Mutating a minibinder against a YbaB/EbfC family protein

The target is a YbaB/EbfC family nucleoid-associated protein from a Saprospiraceae bacterium.

Target sequence: MIDQLFGNLEEQQKQMKENLRKIPVTVQSADGAISIEMNAAREIRNVSISESALEENGVEYVEDILVTLLNEAMDKVQIEESNAMQTQMQQLLPGGLGGLSSLFK

Starting binder sequence: SGLSKEEIKEAIAIIFELMQELYFEIQRLKREARRKDKKERKEIKKEIEEKKKIFKIAARIFAKYTKKVDPKLVENLIIFAALFMFNIN

Predicted complex (target, then binder):
Amino acid sequence: MIDQLFGNLEEQQKQMKENLRKIPVTVQSADGAISIEMNAAREIRNVSISESALEENGVEYVEDILVTLLNEAMDKVQIEESNAMQTQMQQLLPGGLGGLSSLFK
Amino acid sequence: SGLSKEEIKEAIAIIFELMQELYFEIQRLKREARRKDKKERKEIKKEIEEKKKIFKIAARIFAKYTKKVDPKLVENLIIFAALFMFNIN
Repeated sequence: MIDQLFGNLEEQQKQMKENLRKIPVTVQSADGAISIEMNAAREIRNVSISESALEENGVEYVEDILVTLLNEAMDKVQIEESNAMQTQMQQLLPGGLGGLSSLFK
Repeated sequence: SGLSKEEIKEAIAIIFELMQELYFEIQRLKREARRKDKKERKEIKKEIEEKKKIFKIAARIFAKYTKKVDPKLVENLIIFAALFMFNIN
């Protein structure tokens, strides 16, 4: 039983990470000139900075936008992590916390 | 002890609900802290640590009560309590 519980825990952690890897998180500046593509498993896939963004505004502007975009991406990732936890609970605890009532029957 | 099997099951459910509430509140506070300045972030991080302490106490009580029932009846609750513990930091 204890060994089976650890195996089930590892499987649920692996399944949650695999599900998060499938969820794209894309953030971009208002004009789309600066963008970050990643997934909800915190794997960054691409950072794109247009040549015009650098030429028209300079490095400090681009750095400021990247800080903003990275924080927005992390906020979206944390929301998706919370959603993934709730989804897995609904799958294994029917009716969410309402499914706890089955312990009384 | 003095508790019936049904009272133990109800206690397990109440304790699990507290753990879940604390877990998701801590995640919300982490997101809120990211949007704050350094001073406000420090205050929110202090609140997070206090809630983690309460969560750890609830987790110990949960573990004690789940040992008093057939673990198969509460197996999924134990799994999610452990998931909360792994992801709360």

All structures and binding effects described here are computed predictions rather than measurements.

Q: The starting binder is the first incumbent, or best design so far. What do its mutations Phe24→Tyr and Leu83→Phe predict for target engagement?

A: Probably much weaker engagement, and the variant cannot be placed reliably on the target. Phe24, in the binder's first helix, lies against target Ser82, Met85, Gln86 and Met89, while Leu83, in its third, meets target Leu9, Gln13 and Met85. Both side chains grow, so crowding at either site is plausible.

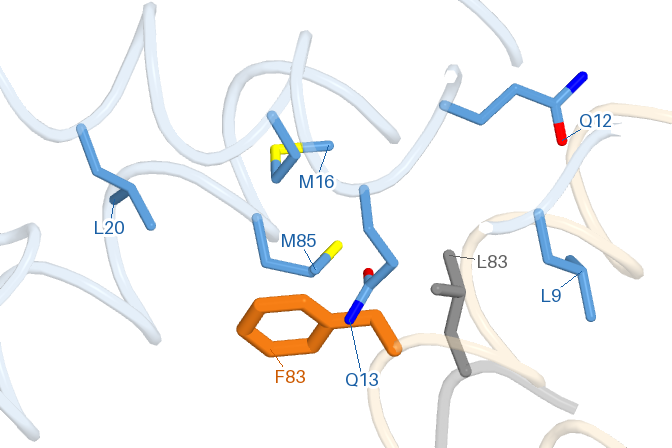
Leu83→Phe near target Leu9, Gln13 and Met85, with the old side chain gray, the new one orange and target residues blue. In every panel, a dashed line is a polar contact in that particular model; some don't hold up in repeat predictions, and the text doesn't count them.

Q: Is the Arg31→Tyr, Phe80→Arg variant predicted to retain less affinity than the incumbent?

A: Yes, far less, and no convincing complex emerges. Binder Arg31 rests on target Gln78 and Ile79, a reach tyrosine may not reproduce. Binder Phe80 sits among target Met85, Gln88, Met89, Leu92 and Leu93, mostly greasy surroundings that could penalize a charge.

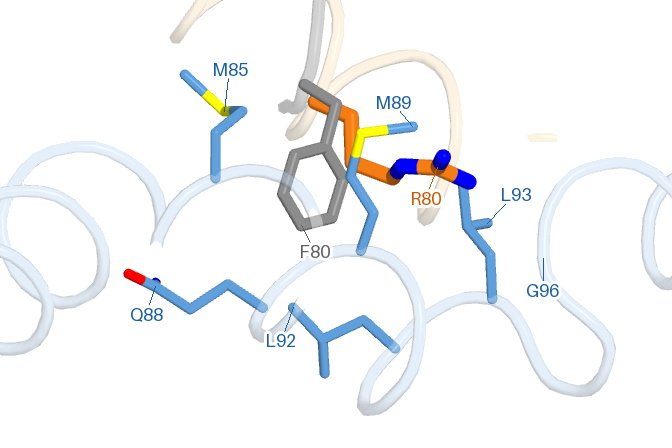
Phe80→Arg, overlaid on the earlier design's pose, near target Met89, Leu92 and Leu93.

Q: Does the Lys72→Glu, Phe80→Ala variant lose or gain predicted affinity?

A: It gains a great deal, and becomes the incumbent. In the third helix, Glu72 only grazes target Met1, and Ala80 keeps just target Met89 from the ring's old partners. Nearby, binder Asn76 and Ile79 settle against target Leu92, and Ile79 trades target Gln12 for Leu5, while binder Phe16 and Gln20 loosen from target Met89. Removing the ring may let the helix seat better, though the charge reversal could contribute too.

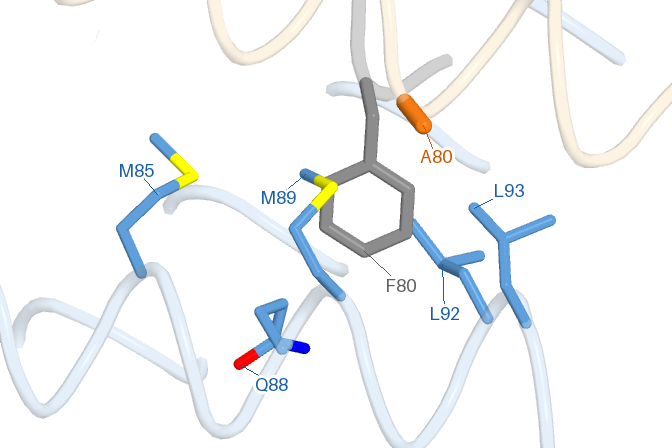
Phe80→Ala near target Met85, Met89, Leu92 and Leu93.

Q: What should Glu6→Tyr, Phe24→Glu and Leu77→Tyr do to engagement?

A: Probably weaken it sharply. Binder position 6 loses a faint touch on target Phe104, and Glu24 gives up the ring's hold on target Ser82, Met85 and Gln86. Binder Tyr77 keeps target Leu93 but loses Leu100, and binder Arg34 slips off target Asn71. The loss of nonpolar contact in both helices is a likely cause.

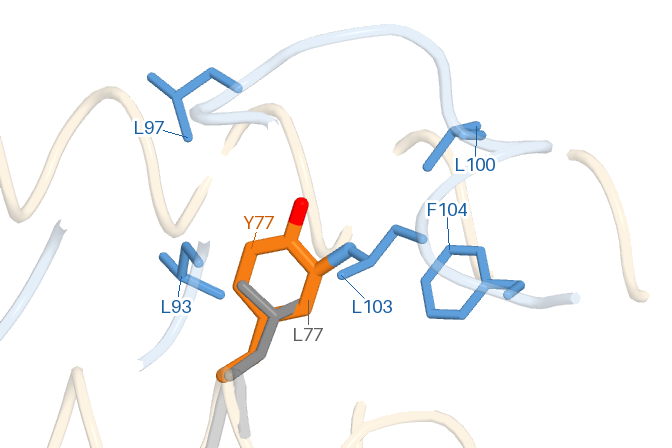
Leu77→Tyr near target Leu93, Leu97 and Leu100.

Q: Is less affinity expected with Phe24→Tyr, Glu72→Asp and Leu77→Pro?

A: Yes, much less, and the binding arrangement becomes uncertain. Proline replaces a leucine touching target Leu93 and Leu100, and may distort the binder's third helix. Tyr24 again adds a hydroxyl to the ring beside target Met85, while Asp72 shortens a marginal side chain.

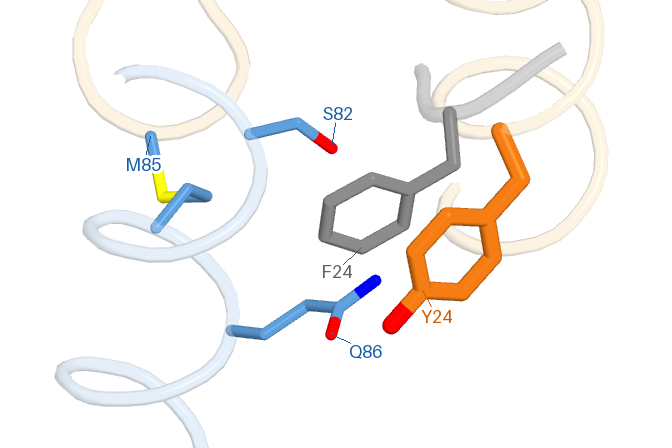
Phe24→Tyr, overlaid on the earlier design's pose, near target Ser82, Met85 and Gln86.

Q: Do Gln20→Arg, Glu72→His and Asn76→Pro bring a predicted loss or gain?

A: A large loss, with no dependable docking. Binder Gln20 and Glu72 only brush the target, but Asn76 hydrogen-bonds to the backbone of target Leu92. Proline cannot donate that bond and fits helices poorly, making it the leading suspect.

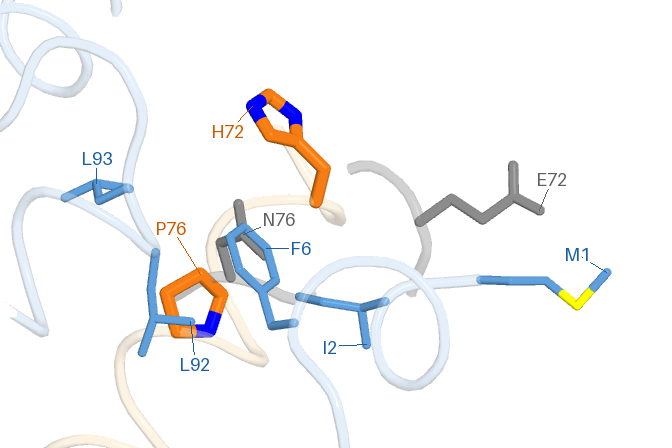
Asn76→Pro and Glu72→His near target Met1, Leu92 and Leu93.

Q: What is the likely effect of Lys9→Leu and Phe86→Ala on engagement?

A: Probably little change, so the incumbent stays. Position 9, early in the binder's first helix, switches from target Leu103 to Phe104, and binder Phe16 loses target Leu100. Near the binder's other end, Ala86 lets go of target Leu9 and just reaches Gln13. The large ring there seems dispensable, unless Leu9 in the binder compensates.

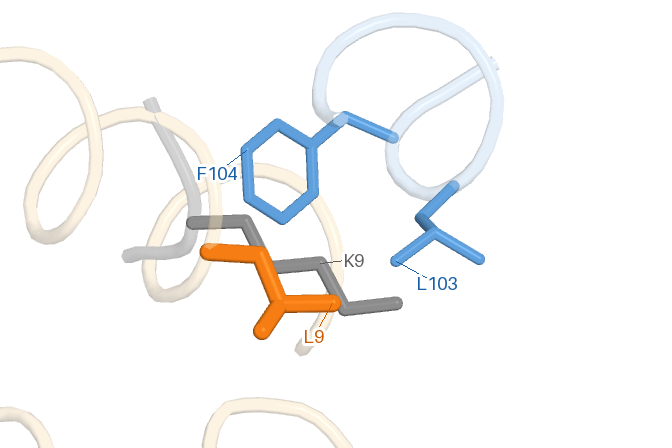
Lys9→Leu near target Leu103 and Phe104.

Q: Should the Lys9→Arg, Glu75→Phe, Ala82→Glu variant retain less affinity?

A: No, it is predicted to retain about the same, and is not kept. Binder Phe75 spreads from target Leu5 onto Met1, Gln4 and Asn8, and Glu82 still touches target Leu9. Binder Arg9 shifts from target Leu103 to Phe104, while Phe16 again loses target Leu100. The wider coverage may be offset by putting a charge beside a leucine.

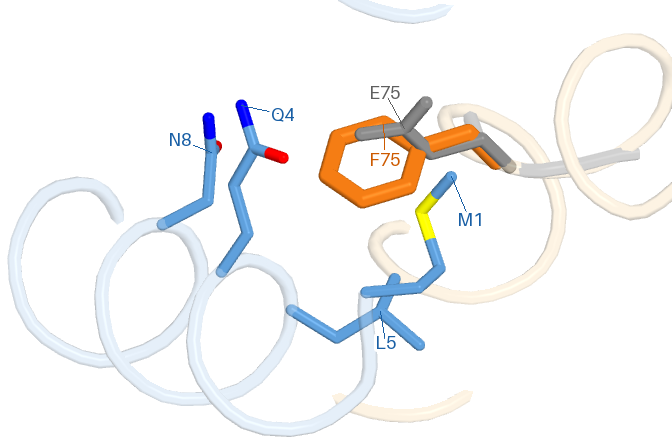
Glu75→Phe near target Met1, Gln4, Leu5 and Asn8.

Q: Is a loss or a gain expected from Ala13→Ile, Pro71→Ile, Ala82→Met and Phe86→Val?

A: A predicted gain, and all four mutations pass into the new incumbent. Binder Ile13 offers a larger nonpolar side chain to target Phe104. In the third helix, Ile71 adds target Leu5 to Met1, and Met82 adds target Phe6 to Leu9, while Val86 leaves that leucine and skims target Gln13. Fuller coverage of the target's greasy N-terminal stretch may help, but no mutation can claim sole credit.

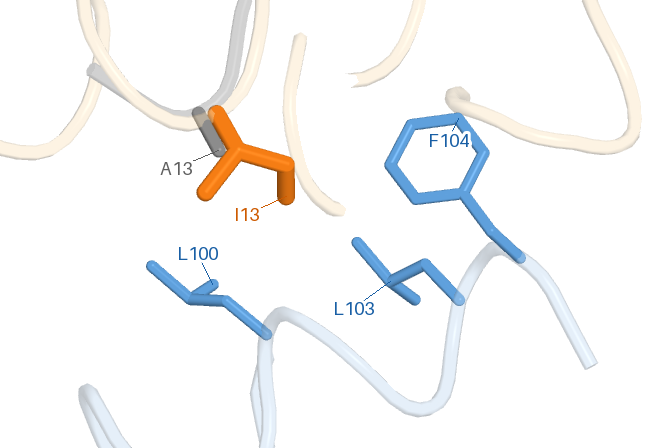
Ala13→Ile near target Leu100, Leu103 and Phe104.

Q: What do Asn76→Leu and Leu83→Phe predict for engagement?

A: Probably far weaker engagement, with no trustworthy placement. Leucine cannot make binder Asn76's hydrogen bond to the target Leu92 backbone. Binder Leu83 is by now enclosed by target Leu9, Gln12, Gln13, Met85 and Met89, where a rigid ring may not fit. Either change could account for the result.

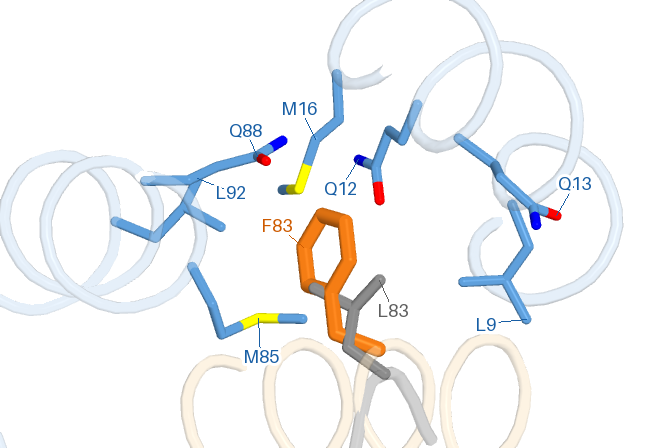
Leu83→Phe near target Leu9, Gln12, Gln13 and Met85.

Q: Does predicted affinity fall with Phe16→Met, Arg31→Glu, Glu75→Ile and Phe84→Ile?

A: Yes, steeply, and the complex is poorly defined. The binder gives up the rings that meet target Leu93 (Phe16) and target Met85 and Met89 (Phe84). Ile75 cannot keep glutamate's hydrogen bond to target Asn8, although the earlier Phe75 variant fares adequately. Binder Glu31 also brings negative charge toward the region of target Asp75, where it may be repelled.

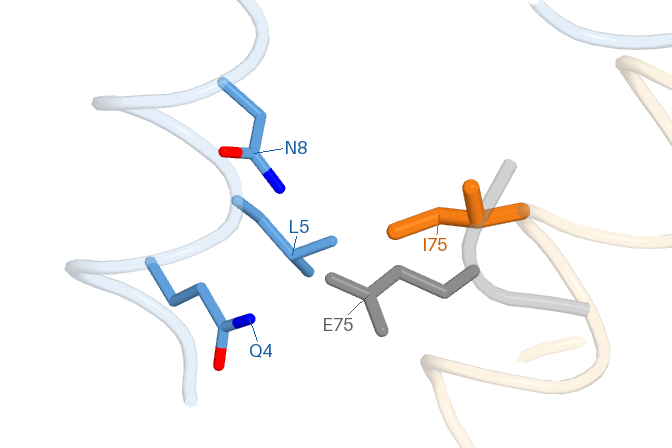
Glu75→Ile, overlaid on the earlier design's pose, near target Gln4, Leu5 and Asn8.

Q: Does the Glu17→Tyr, Phe24→Tyr, Arg34→Lys, Ile79→Met variant lose or gain predicted affinity?

A: It loses heavily, and its position on the target is unresolved. Binder Arg34 forms a salt bridge with target Asp75 and a hydrogen bond to Gln78, which lysine's smaller head may struggle to combine. Binder Glu17 touches target Leu97, and Ile79 fits against target Leu5, Asn8 and Leu92, so either replacement could disturb the fit. Tyr24 recurs too, again in company.

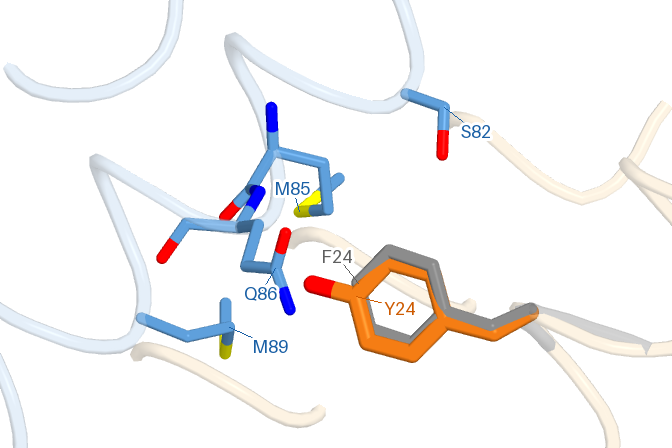
Phe24→Tyr, overlaid on the earlier design's pose, near target Ser82, Met85, Gln86 and Met89.

Q: How are Lys9→Leu and Met82→Leu expected to affect engagement?

A: Probably hardly at all, and the incumbent stands. Binder Leu9 adds target Leu103 to its contact with Phe104, while the shorter Leu82 keeps target Leu9 but misses Phe6. The changes may cancel, or both may be minor.

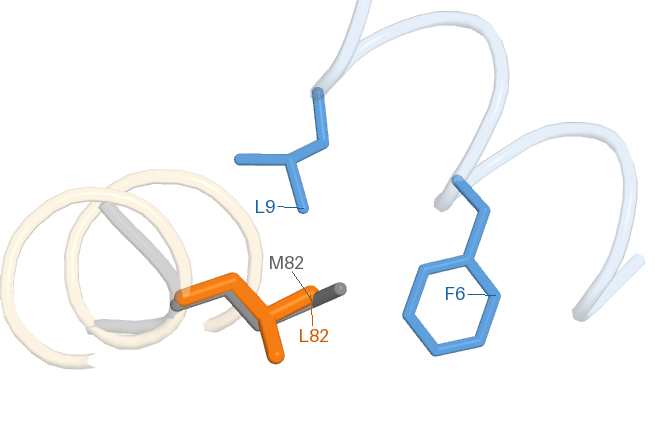
Met82→Leu near target Phe6 and Leu9.

Q: Is the Phe24→His, Arg31→Lys, Arg34→Lys, Ile71→Val variant predicted to retain less affinity?

A: Yes, far less, with no credible bound arrangement. His24 puts a polar ring where the binder meets target Met85 and Gln86, and Val71 trims the side chain covering target Met1 and Leu5. The lysines preserve the binder's charge along target Asp75, Gln78 and Ile79, but lack arginine's broad hydrogen-bonding head. Conservative-looking swaps may add up to a poor fit.

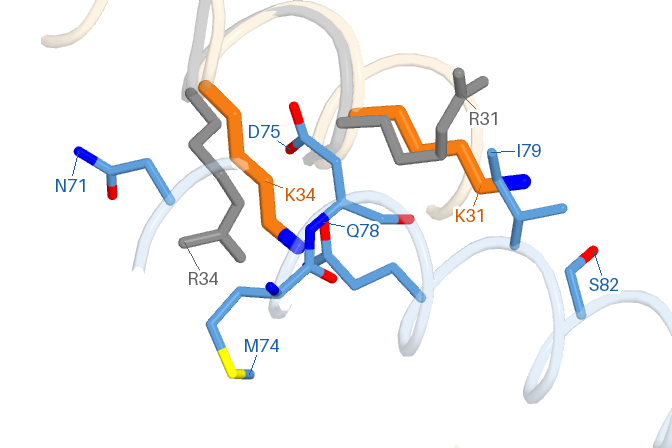
Arg34→Lys and Arg31→Lys, overlaid on the earlier design's pose, near target Asp75, Gln78 and Ile79.

Q: Do Lys9→Tyr, Glu17→Thr, Arg34→Tyr and Asn76→Lys lower or raise predicted affinity?

A: They lower it, though not drastically. Binder Tyr9 and Thr17 keep target Phe104 and Leu97, respectively. Tyr34 hydrogen-bonds to the backbone of target Asn71, but forfeits the Asp75 salt bridge, the Gln78 hydrogen bond and contact with Met74. Binder Lys76 still touches target Leu92 without bonding to its backbone. These lost polar links are the likeliest explanation.

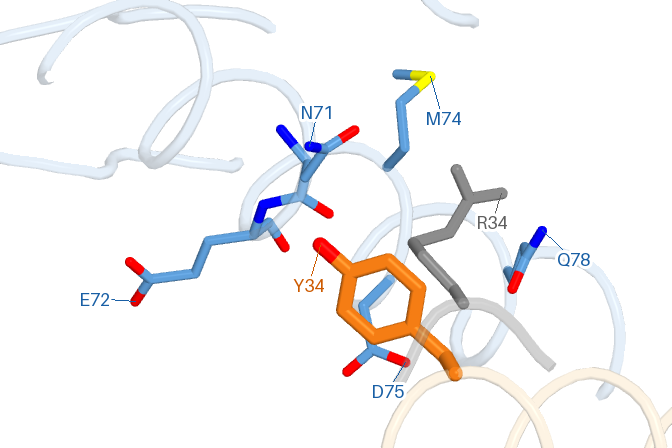
Arg34→Tyr near target Asn71, Met74, Asp75 and Gln78.

Q: What do Gln20→Tyr, Arg35→Lys and Leu73→Lys predict for engagement?

A: Probably stronger engagement, and the variant takes over as incumbent. Where binder Gln20 only grazes target Met89 and Leu97, Tyr20 lies against both and hydrogen-bonds to target Gln86, a site suited to a ring with a polar tip. Binder Lys35 lacks arginine's salt bridge to target Asp75, and Lys73 merely brushes target Leu103, Phe104 and Lys105. Binder Ile12 and Val69 newly reach target Phe104. Tyr20 is the most plausible contributor, though it is not tested alone.

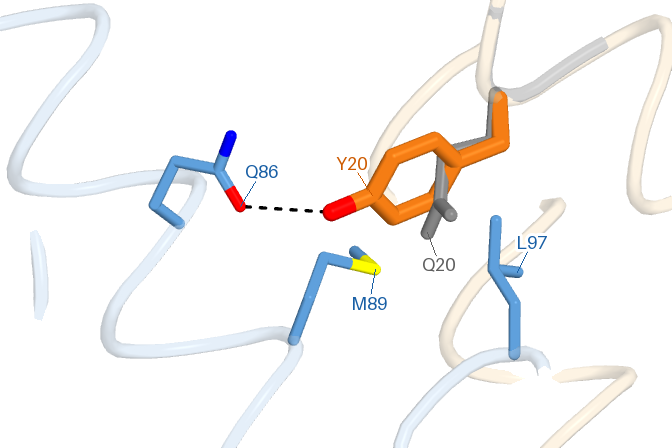
Gln20→Tyr near target Gln86, Met89 and Leu97.

This last incumbent is the best design overall, with a confidently modelled interface and far better predicted binding than the start. It carries Ala13→Ile, Gln20→Tyr, Arg35→Lys, Pro71→Ile, Lys72→Glu, Leu73→Lys, Phe80→Ala, Ala82→Met and Phe86→Val.

Final binder sequence: SGLSKEEIKEAIIIIFELMYELYFEIQRLKREARKKDKKERKEIKKEIEEKKKIFKIAARIFAKYTKKVDIEKVENLIIAAMLFMVNIN

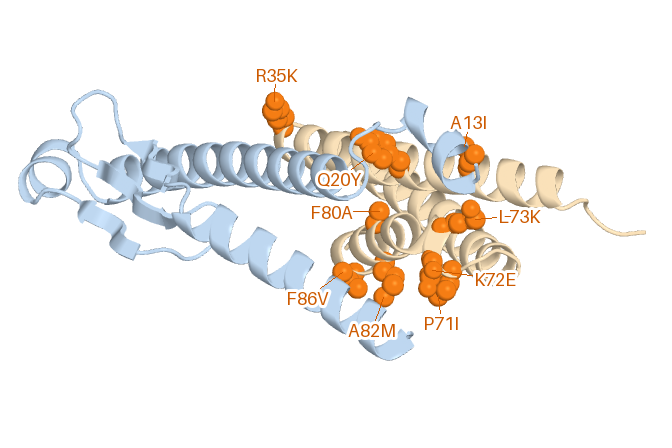
The whole final complex, with the target pale blue, the binder pale orange and side chains that differ from the start as orange spheres.

So what does this target want? The predictions favor a largely nonpolar face on the binder's first and third helices. Binder Phe24, Leu83 and Phe84 gather around target Met85, with a small Ala80 against target Met89. Binder Phe16 and Leu77 cover target Leu93, Ile13 meets target Phe104, and Ile79 and Met82 lie along the target's N-terminal helix.

The favored polar anchors are binder Arg34 by target Asp75 and Gln78, Arg31 by target Gln78 and Ser82, Asn76 at the target Leu92 backbone, and Tyr20 at target Gln86. Binder positions 9, 82 and 86 appear more forgiving, and the Arg35 salt bridge seems expendable.

The predictions disfavor polar replacements for Phe24, even tyrosine, as well as phenylalanine at 83, arginine at 80, proline at 76 or 77, and replacing Arg31, Arg34 or Asn76. Every variant combines mutations, so these are recurring or chemically plausible patterns rather than isolated effects.